The starting design is a 72-residue minibinder that lays two of its three helices across the strands of a NUDIX domain-containing protein from Bacteroidota.

Target sequence: MGEIKIGVGTVIYQNGKMLLGYRLSKHGHGFWAFPGGHVEMGETPEEAAIRETLEETALTIRTVEKLSFTNDFYENGTQYITLFFKAISLTGEVENLEPEKCERWEWFSPDELPAPLFLPIRTLINEGYSF

Starting design: MRDSEAIREVLRALARRAREPRESWHDNDDDRILLRVVEWLISMFGSSRSMSPQVPEFKELRKELRRRRRRS

A model of the two together, with the target as the first chain:
């Protein structure tokens, strides 16, 4: 099905490292990704970034800033436009709140990112973005 | 930075979705989500001058999506 989906991904830094989770969901199974998900009716992309992070990791973000975006095509014909954010102010400690969708969350140095990375993150890197 | 082709492809995809018949808008892909995405991109371009050639086309798409919301 050749539909467009709108997603968000949030880069979270602590102590110079970024938070990524190993995906178990059908979309992107077996790839490392930032916290994220779909933008839903009734919310802004910023609100989606904050909501998804809370739902997945227990981290409470107060503020995000716009970082970049990607446009990706998957083999099944789905096209994703992904809006990326950087968490500016947050509280809490990481918990894996949706273990059926994510095996674990880990902190990685930007110089030592895990493999394989979720496609939108690879696209950011291929387009010259530096974390 | 984003090259012009990538930005133009995003514009084309969003414009194509906005022209689809009303009955295909029963899912999560309604006018409100598309409008917020277009507004987000316009705001992003406003902080980067390198993407100014596409801003007028995104603004036209914003106007069209606002029109469709009022009609539905």
């Amino acid at each position: 099905m050749g539909e467009i989906k709108i997603g968000v991904g949030t880069v979270i830094y602590q102590n110079g490292k970024m938070l990524l989770g190993y995906r178990l969901s059908k979309h992107g199974h077996g790839f490392w990704a930032f916290p994220g998900g779909h933008v839903e009716m009734g919310e802004t992309p910023e609100e989606a970034a904050i909501r998804e992070t809370l739902e997945e990791t227990a981290l409470t973000i107060r503020t995000v800033e716009k970082l970049s975006f990607t446009n990706d095509f998957y083999e099944n014909g789905t096209q994703y436009i992904t809006l990326f954010f950087k968490a500016i102010s947050l509280t809490g400690e990481v918990e894996n709140l949706e273990p059926e969708k994510c095996e674990r969350w880990e902190w990685f140095s930007p110089d030592e990112l895990p493999a394989p990375l979720f496609l939108p993150i690879r696209t950011l890197i291929n387009e010259g973005y530096s974390f | 930075m984003r090259d012009s082709e990538a930005i133009r492809e995003v514009l084309r995809a969003l414009a194509r979705r906005a022209r689809e018949p009303r009955e295909s808008w029963h899912d999560n892909d309604d006018d409100r989500i598309l409008l917020r995405v277009v507004e987000w991109l316009i705001s992003m371009f406003g902080s980067s001058r390198s993407m100014s050639p596409q801003v007028p086309e995104f603004k036209e798409l914003r106007k069209e999506l606002r029109r469709r919301r009022r009609r539905s």

All structures and binding changes described here are computed predictions, unconfirmed by measurement.

On the binder's second helix, W40 sits among target P45, K66, F69, L83 and F85 and hydrogen-bonds to target E46. Binder V10, L41 and F45 gather around target F69. This design is the first current lead, and every swap is numbered by binder position.

The first variant changes E to Y at position 9, R to Q at 16 and F to Y at 45. E9 grazes target N71, F73 and Q79, R16 hydrogen-bonds to that same Q79, and F45 rests on target F69. This sequence is predicted to bind far more loosely. No reliable pose emerges, and the three effects cannot be separated.

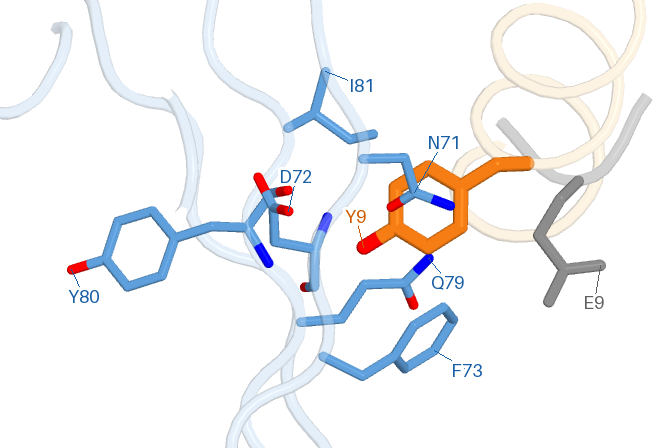
E to Y at position 9, overlaid on the earlier pose near target N71, F73 and Q79, with the old side chain gray, the new orange and target residues blue. Only one of the repeated predictions is pictured each time, with dashes for its possible hydrogen bonds; the discussion ignores those that don't recur across predictions.

Next come R to E at position 2, R to K at 16 and L to A at 41. R2 hydrogen-bonds to target S68 and the F69 backbone and forms a salt bridge with target E127. R16 bonds to target Q79, and L41 touches target F69. Predicted affinity sinks far below the current lead's, with no dependable pose. Charge repulsion from target E127 and lost nonpolar packing may both contribute.

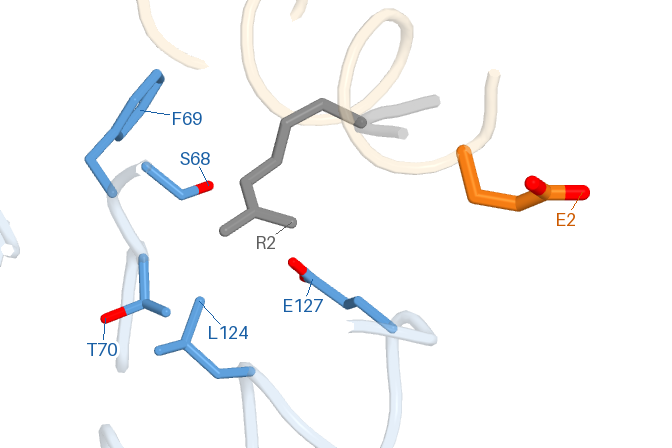
R to E at position 2, near target S68, F69 and E127.

Swapping R to Q at position 12 alters a first-helix residue with no lasting target contact. The modelled interaction stays about the same. Q12 also lacks a partner, which probably explains the tolerance. Elsewhere, binder R36 gains a hydrogen bond to the target's E43 backbone, while binder D30 leaves target M41.

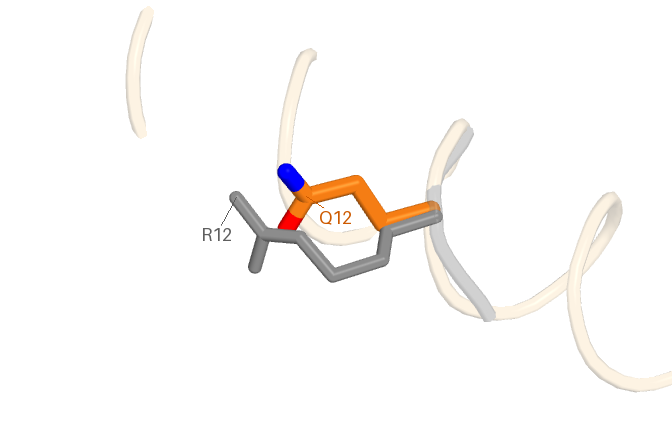
R to Q at position 12, with no target residue close enough to draw.

The swap of F to Y at position 45 now appears alone, adding a hydroxyl to a ring that lies against target F69. The sequence is predicted to bind more loosely. Its pose is uncertain, but a polar group may be costly in this nonpolar contact.

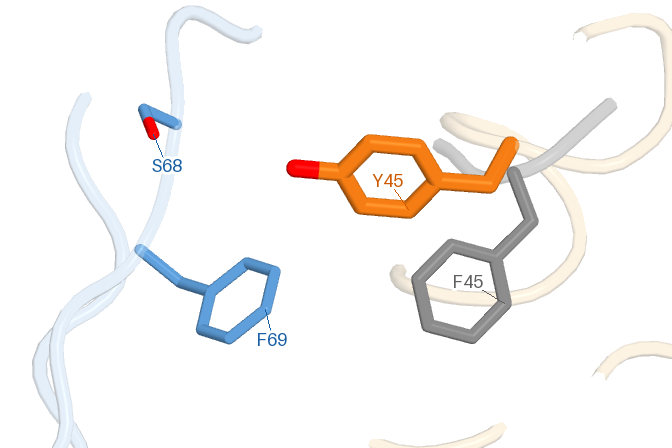
F to Y at position 45, beside target S68 and F69.

Another variant combines A to I at position 13, R to M at 32 and W to A at 40. A13 brushes target I4 and Q79, R32 brushes target G42, and W40 fills the site around target L83 and F85. Computed affinity falls far below the current lead's, and no clear pose remains. Losing the broad indole ring is a plausible cause, though that swap is not isolated.

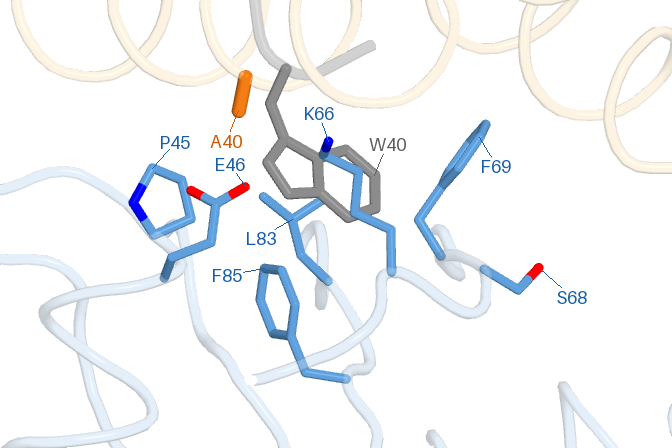
W to A at position 40, among target P45, E46, F69, L83 and F85.

The following swaps are R to L at position 2, A to L at 13 and I to A at 33. R2 bonds to target S68, F69 and E127, A13 skims target I4 and Q79, and I33 leans on the target's V39, E40 and M41 loop. The predicted interaction weakens greatly. Without a trustworthy pose, lost polar bonds, crowding and reduced loop packing all remain possible reasons.

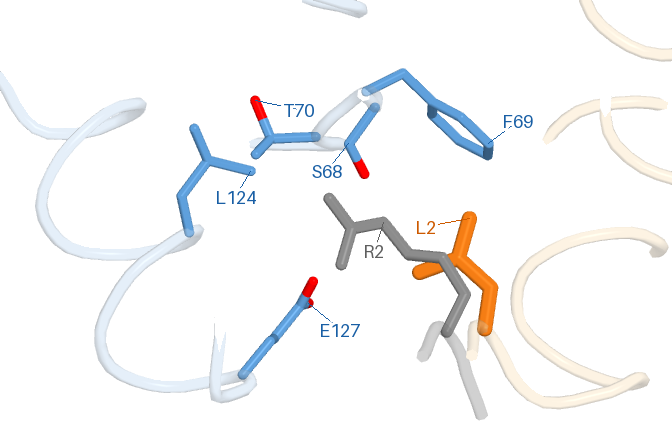
R to L at position 2, near target S68, F69 and E127.

Changing M to Y at position 51 affects a loop residue with no steady hold on the target. The sequence is expected to bind about as tightly as before. Y51 finds no regular partner either, suggesting that this position matters little to the interface.

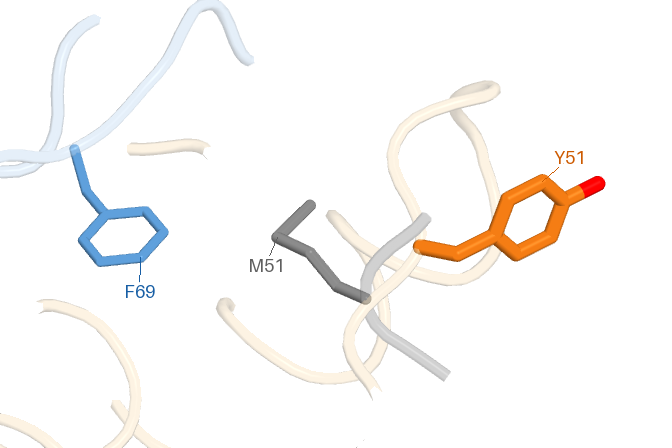
M to Y at position 51, with target F69.

A single swap of R to N at position 2 replaces the arginine that reaches target S68, F69 and E127. Predicted affinity drops far below the current lead's, leaving no reliable pose. Short, neutral asparagine cannot keep the salt bridge and probably offers little nonpolar packing in return.

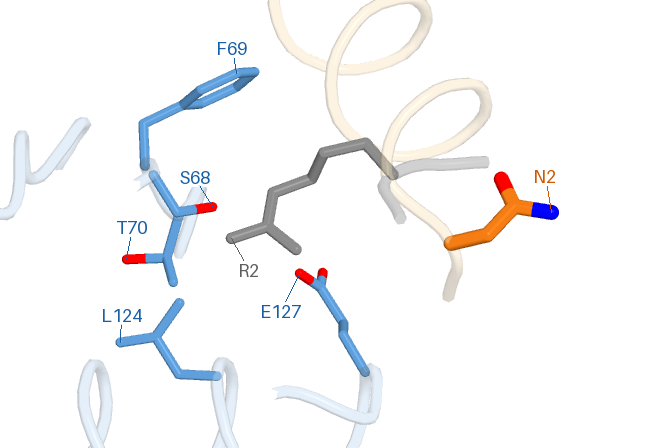
R to N at position 2, near target S68, F69 and E127.

The next swap is M to F at position 44, where methionine touches target K66 and S68. Once it is introduced, the modelled interaction strengthens. F44 keeps both partners and adds target L67 and F69, probably because a flat, rigid ring covers this strand more fully than a flexible chain. Binder S43 gains a hydrogen bond to target K66, binder R16 reaches target M1, and binder D29 replaces D30 and I33 against target M41. This variant becomes the current lead.

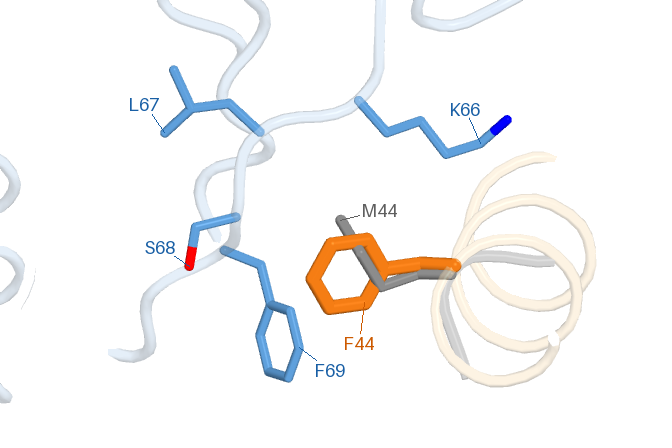
M to F at position 44, along target K66, L67, S68 and F69.

On that background, V to L at position 37 enlarges a side chain resting on target I6. The sequence is predicted to bind far more loosely. No dependable pose results, but the space may fit compact valine too closely to admit leucine.

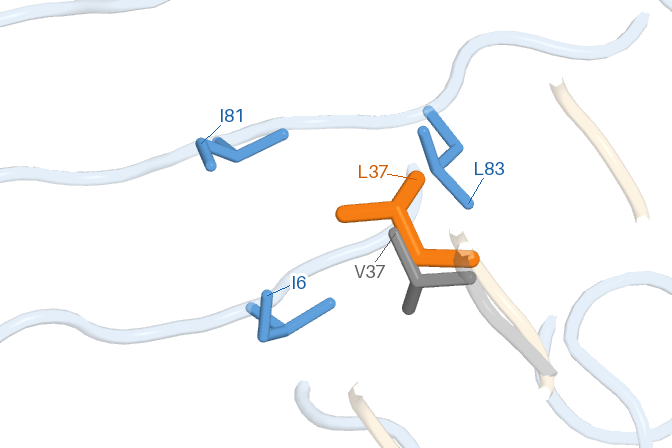
V to L at position 37, overlaid on the earlier pose near target I6, I81 and L83.

Swapping R to A at position 36 trims a side chain that lies against target E43 and T44 and bonds to the E43 backbone. Computed affinity stays roughly level with the current lead's. A36 touches target P45 instead, perhaps offsetting the lost contacts. The swap is not kept.

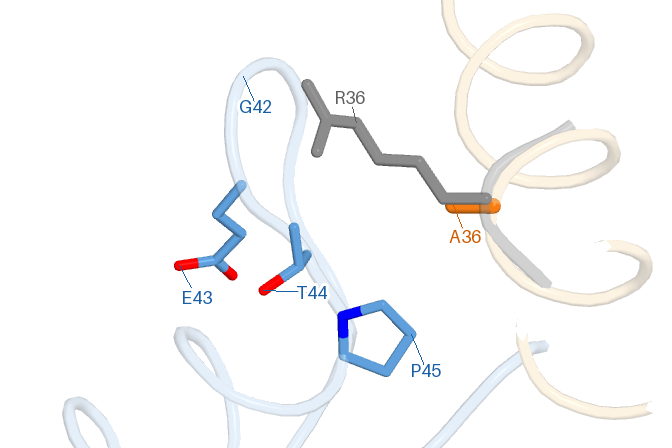
R to A at position 36, beside target E43, T44 and P45.

That swap returns with R to E at position 17 and F to L at 45. R17 touches target I4 and bonds to its backbone, R36 meets target E43 and T44, and F45 meets target F69. The predicted interaction persists essentially unaltered, and the current lead stands. E17, A36 and L45 touch target I4, P45 and F69 respectively, so packing may matter more here than the two lost hydrogen bonds.

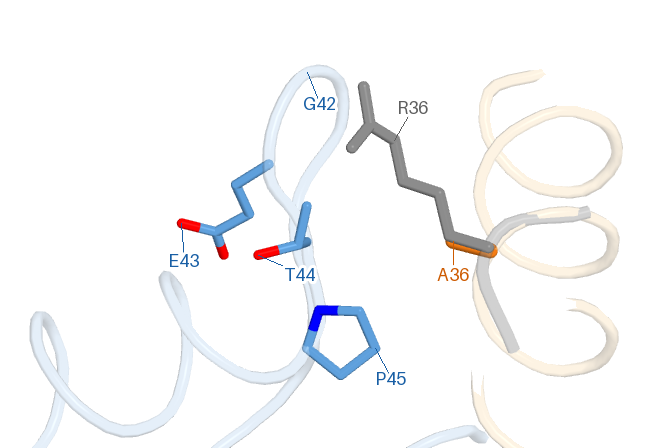
R to A at position 36 in the combined variant, near target E43, T44 and P45.

In the third helix, R to G at position 62 replaces a residue with no sustained target contact. The sequence is expected to bind more loosely. G62 makes no such contact either, so the interface offers no explanation, though glycine may destabilize the helix.

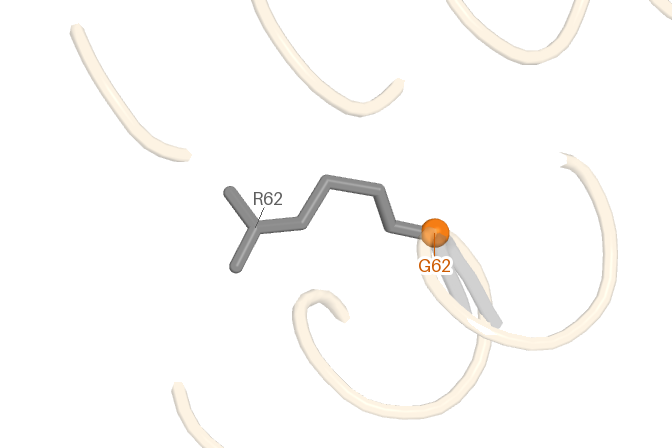
R to G at position 62, with no target residue close enough to draw.

The swap of R to Y at position 68 also changes a third-helix residue lacking a regular target partner. Predicted affinity sinks far below the current lead's. The pose becomes uncertain, and the contacts do not explain why.

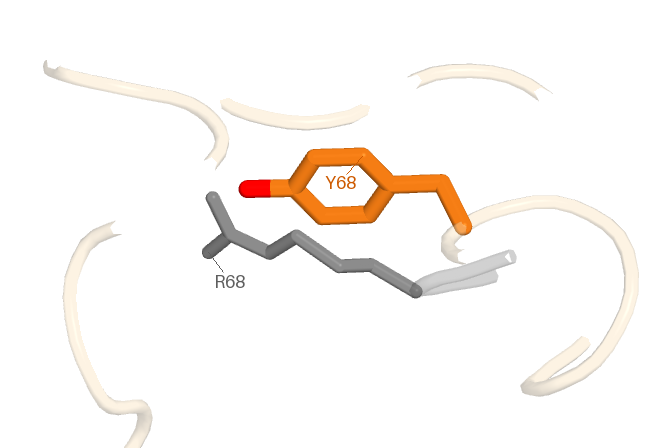
R to Y at position 68, with no target residue within drawing range.

With R to V at position 2, the binder gives up the arginine bonded to target S68, F69 and E127. The modelled interaction holds about steady, and the current lead keeps R2. V2 simply rests on target F69. Its nonpolar surface may compensate where asparagine could not, although F44, absent from the asparagine variant, may also make arginine easier to spare.

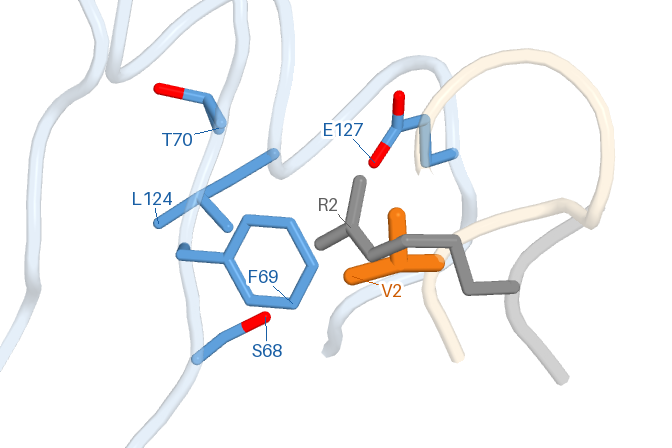
R to V at position 2, near target S68, F69 and E127.

A further variant carries I to T at position 7, L to F at 34 and E to K at 57. I7 only grazes target F69, and the other two have no consistent target contact. This sequence is predicted to bind more tightly and becomes the current lead, with all three swaps. F34 reaches target I4 and I6, and binder V10 gains target I81, while T7 still grazes target F69 and K57 stays unengaged. Aromatic packing on two isoleucines is a plausible contribution, but no variant isolates it.

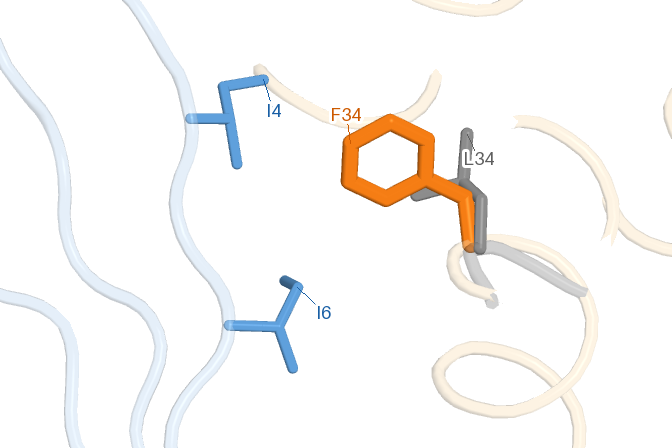
L to F at position 34, beside target I4 and I6.

Swapping D to E at position 29 lengthens a loop residue that touches target M41. Computed affinity rises above the current lead's, and the variant takes its place. E29 lies against target E3 and hydrogen-bonds to the target's I4 backbone, a reach the extra methylene probably allows. Binder R17 and H26 gain bonds to the backbone of target G2 and M1 respectively, although binder L14 loses target I81.

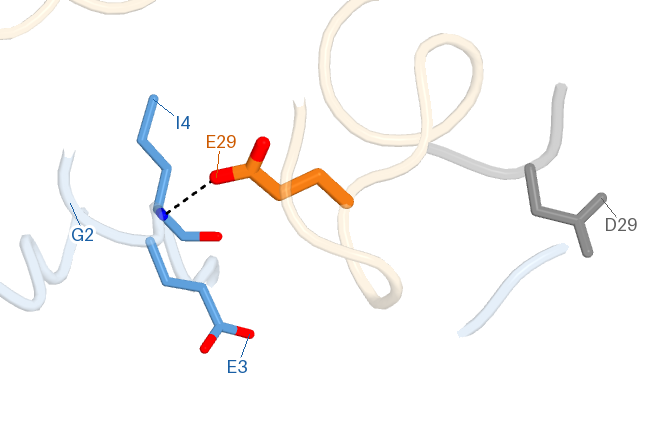
D to E at position 29, with the old binder overlaid on the new pose near target G2, E3 and I4.

Then come E to P at position 29, R to A at 32 and R to Y at 68. E29 holds target E3 and I4, R32 now touches target M41, and R68 has no steady partner. The predicted interaction weakens greatly, with no reliable pose. Proline cannot reproduce glutamate's hydrogen bonding, but Y68 was already damaging alone, so the loss cannot be assigned to position 29.

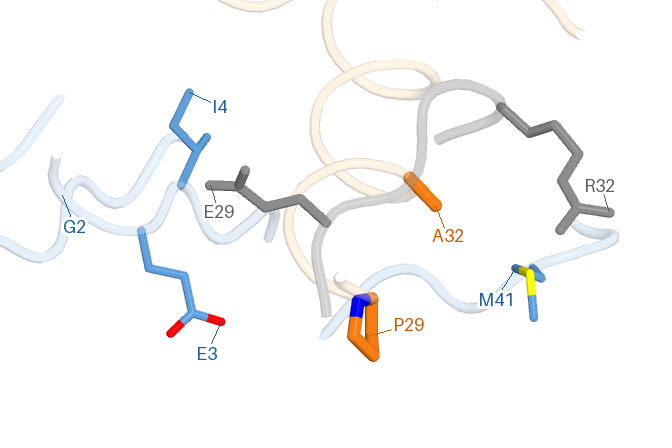
E to P at position 29 and R to A at 32, overlaid on the earlier pose near target E3, I4 and M41.

The best design overall therefore carries T7, E29, F34, F44 and K57. It has a confidently modelled interface and is predicted to bind far better than the starting design.

Final sequence: MRDSEATREVLRALARRAREPRESWHDNEDDRIFLRVVEWLISFFGSSRSMSPQVPKFKELRKELRRRRRRS

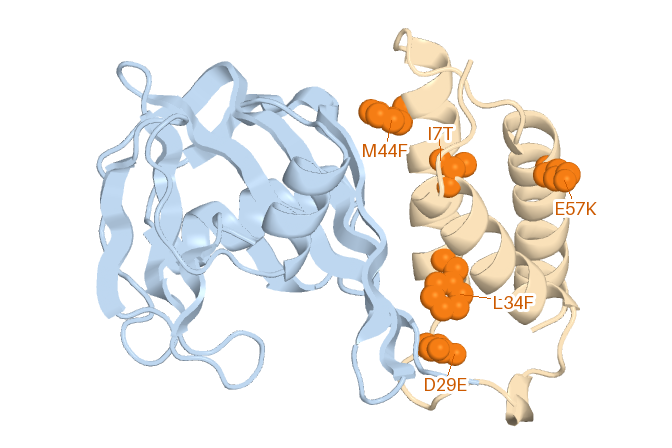
The final complex, with the target pale blue, the binder pale orange and side chains that differ from the start as orange spheres.

Against this target, the predictions favor a closely fitted nonpolar face on the binder's second helix. It has tryptophan at 40 against target L83 and F85, phenylalanine at 44 along target K66 to F69, and compact valine at 37 on target I6. Binder I33 and F34 extend that face, though neither was changed alone. Around target F69, nonpolar side chains at binder positions 10, 41 and 45 appear suitable. At the edges, the predictions favor glutamate at 29 for reaching the target's N-terminal backbone, accept arginine or alanine at 36, and accept arginine or, alongside F44, valine at 2. They disfavor asparagine at 2, leucine at 37, tyrosine at 45 and, despite the lack of target contact there, glycine at 62 and tyrosine at 68.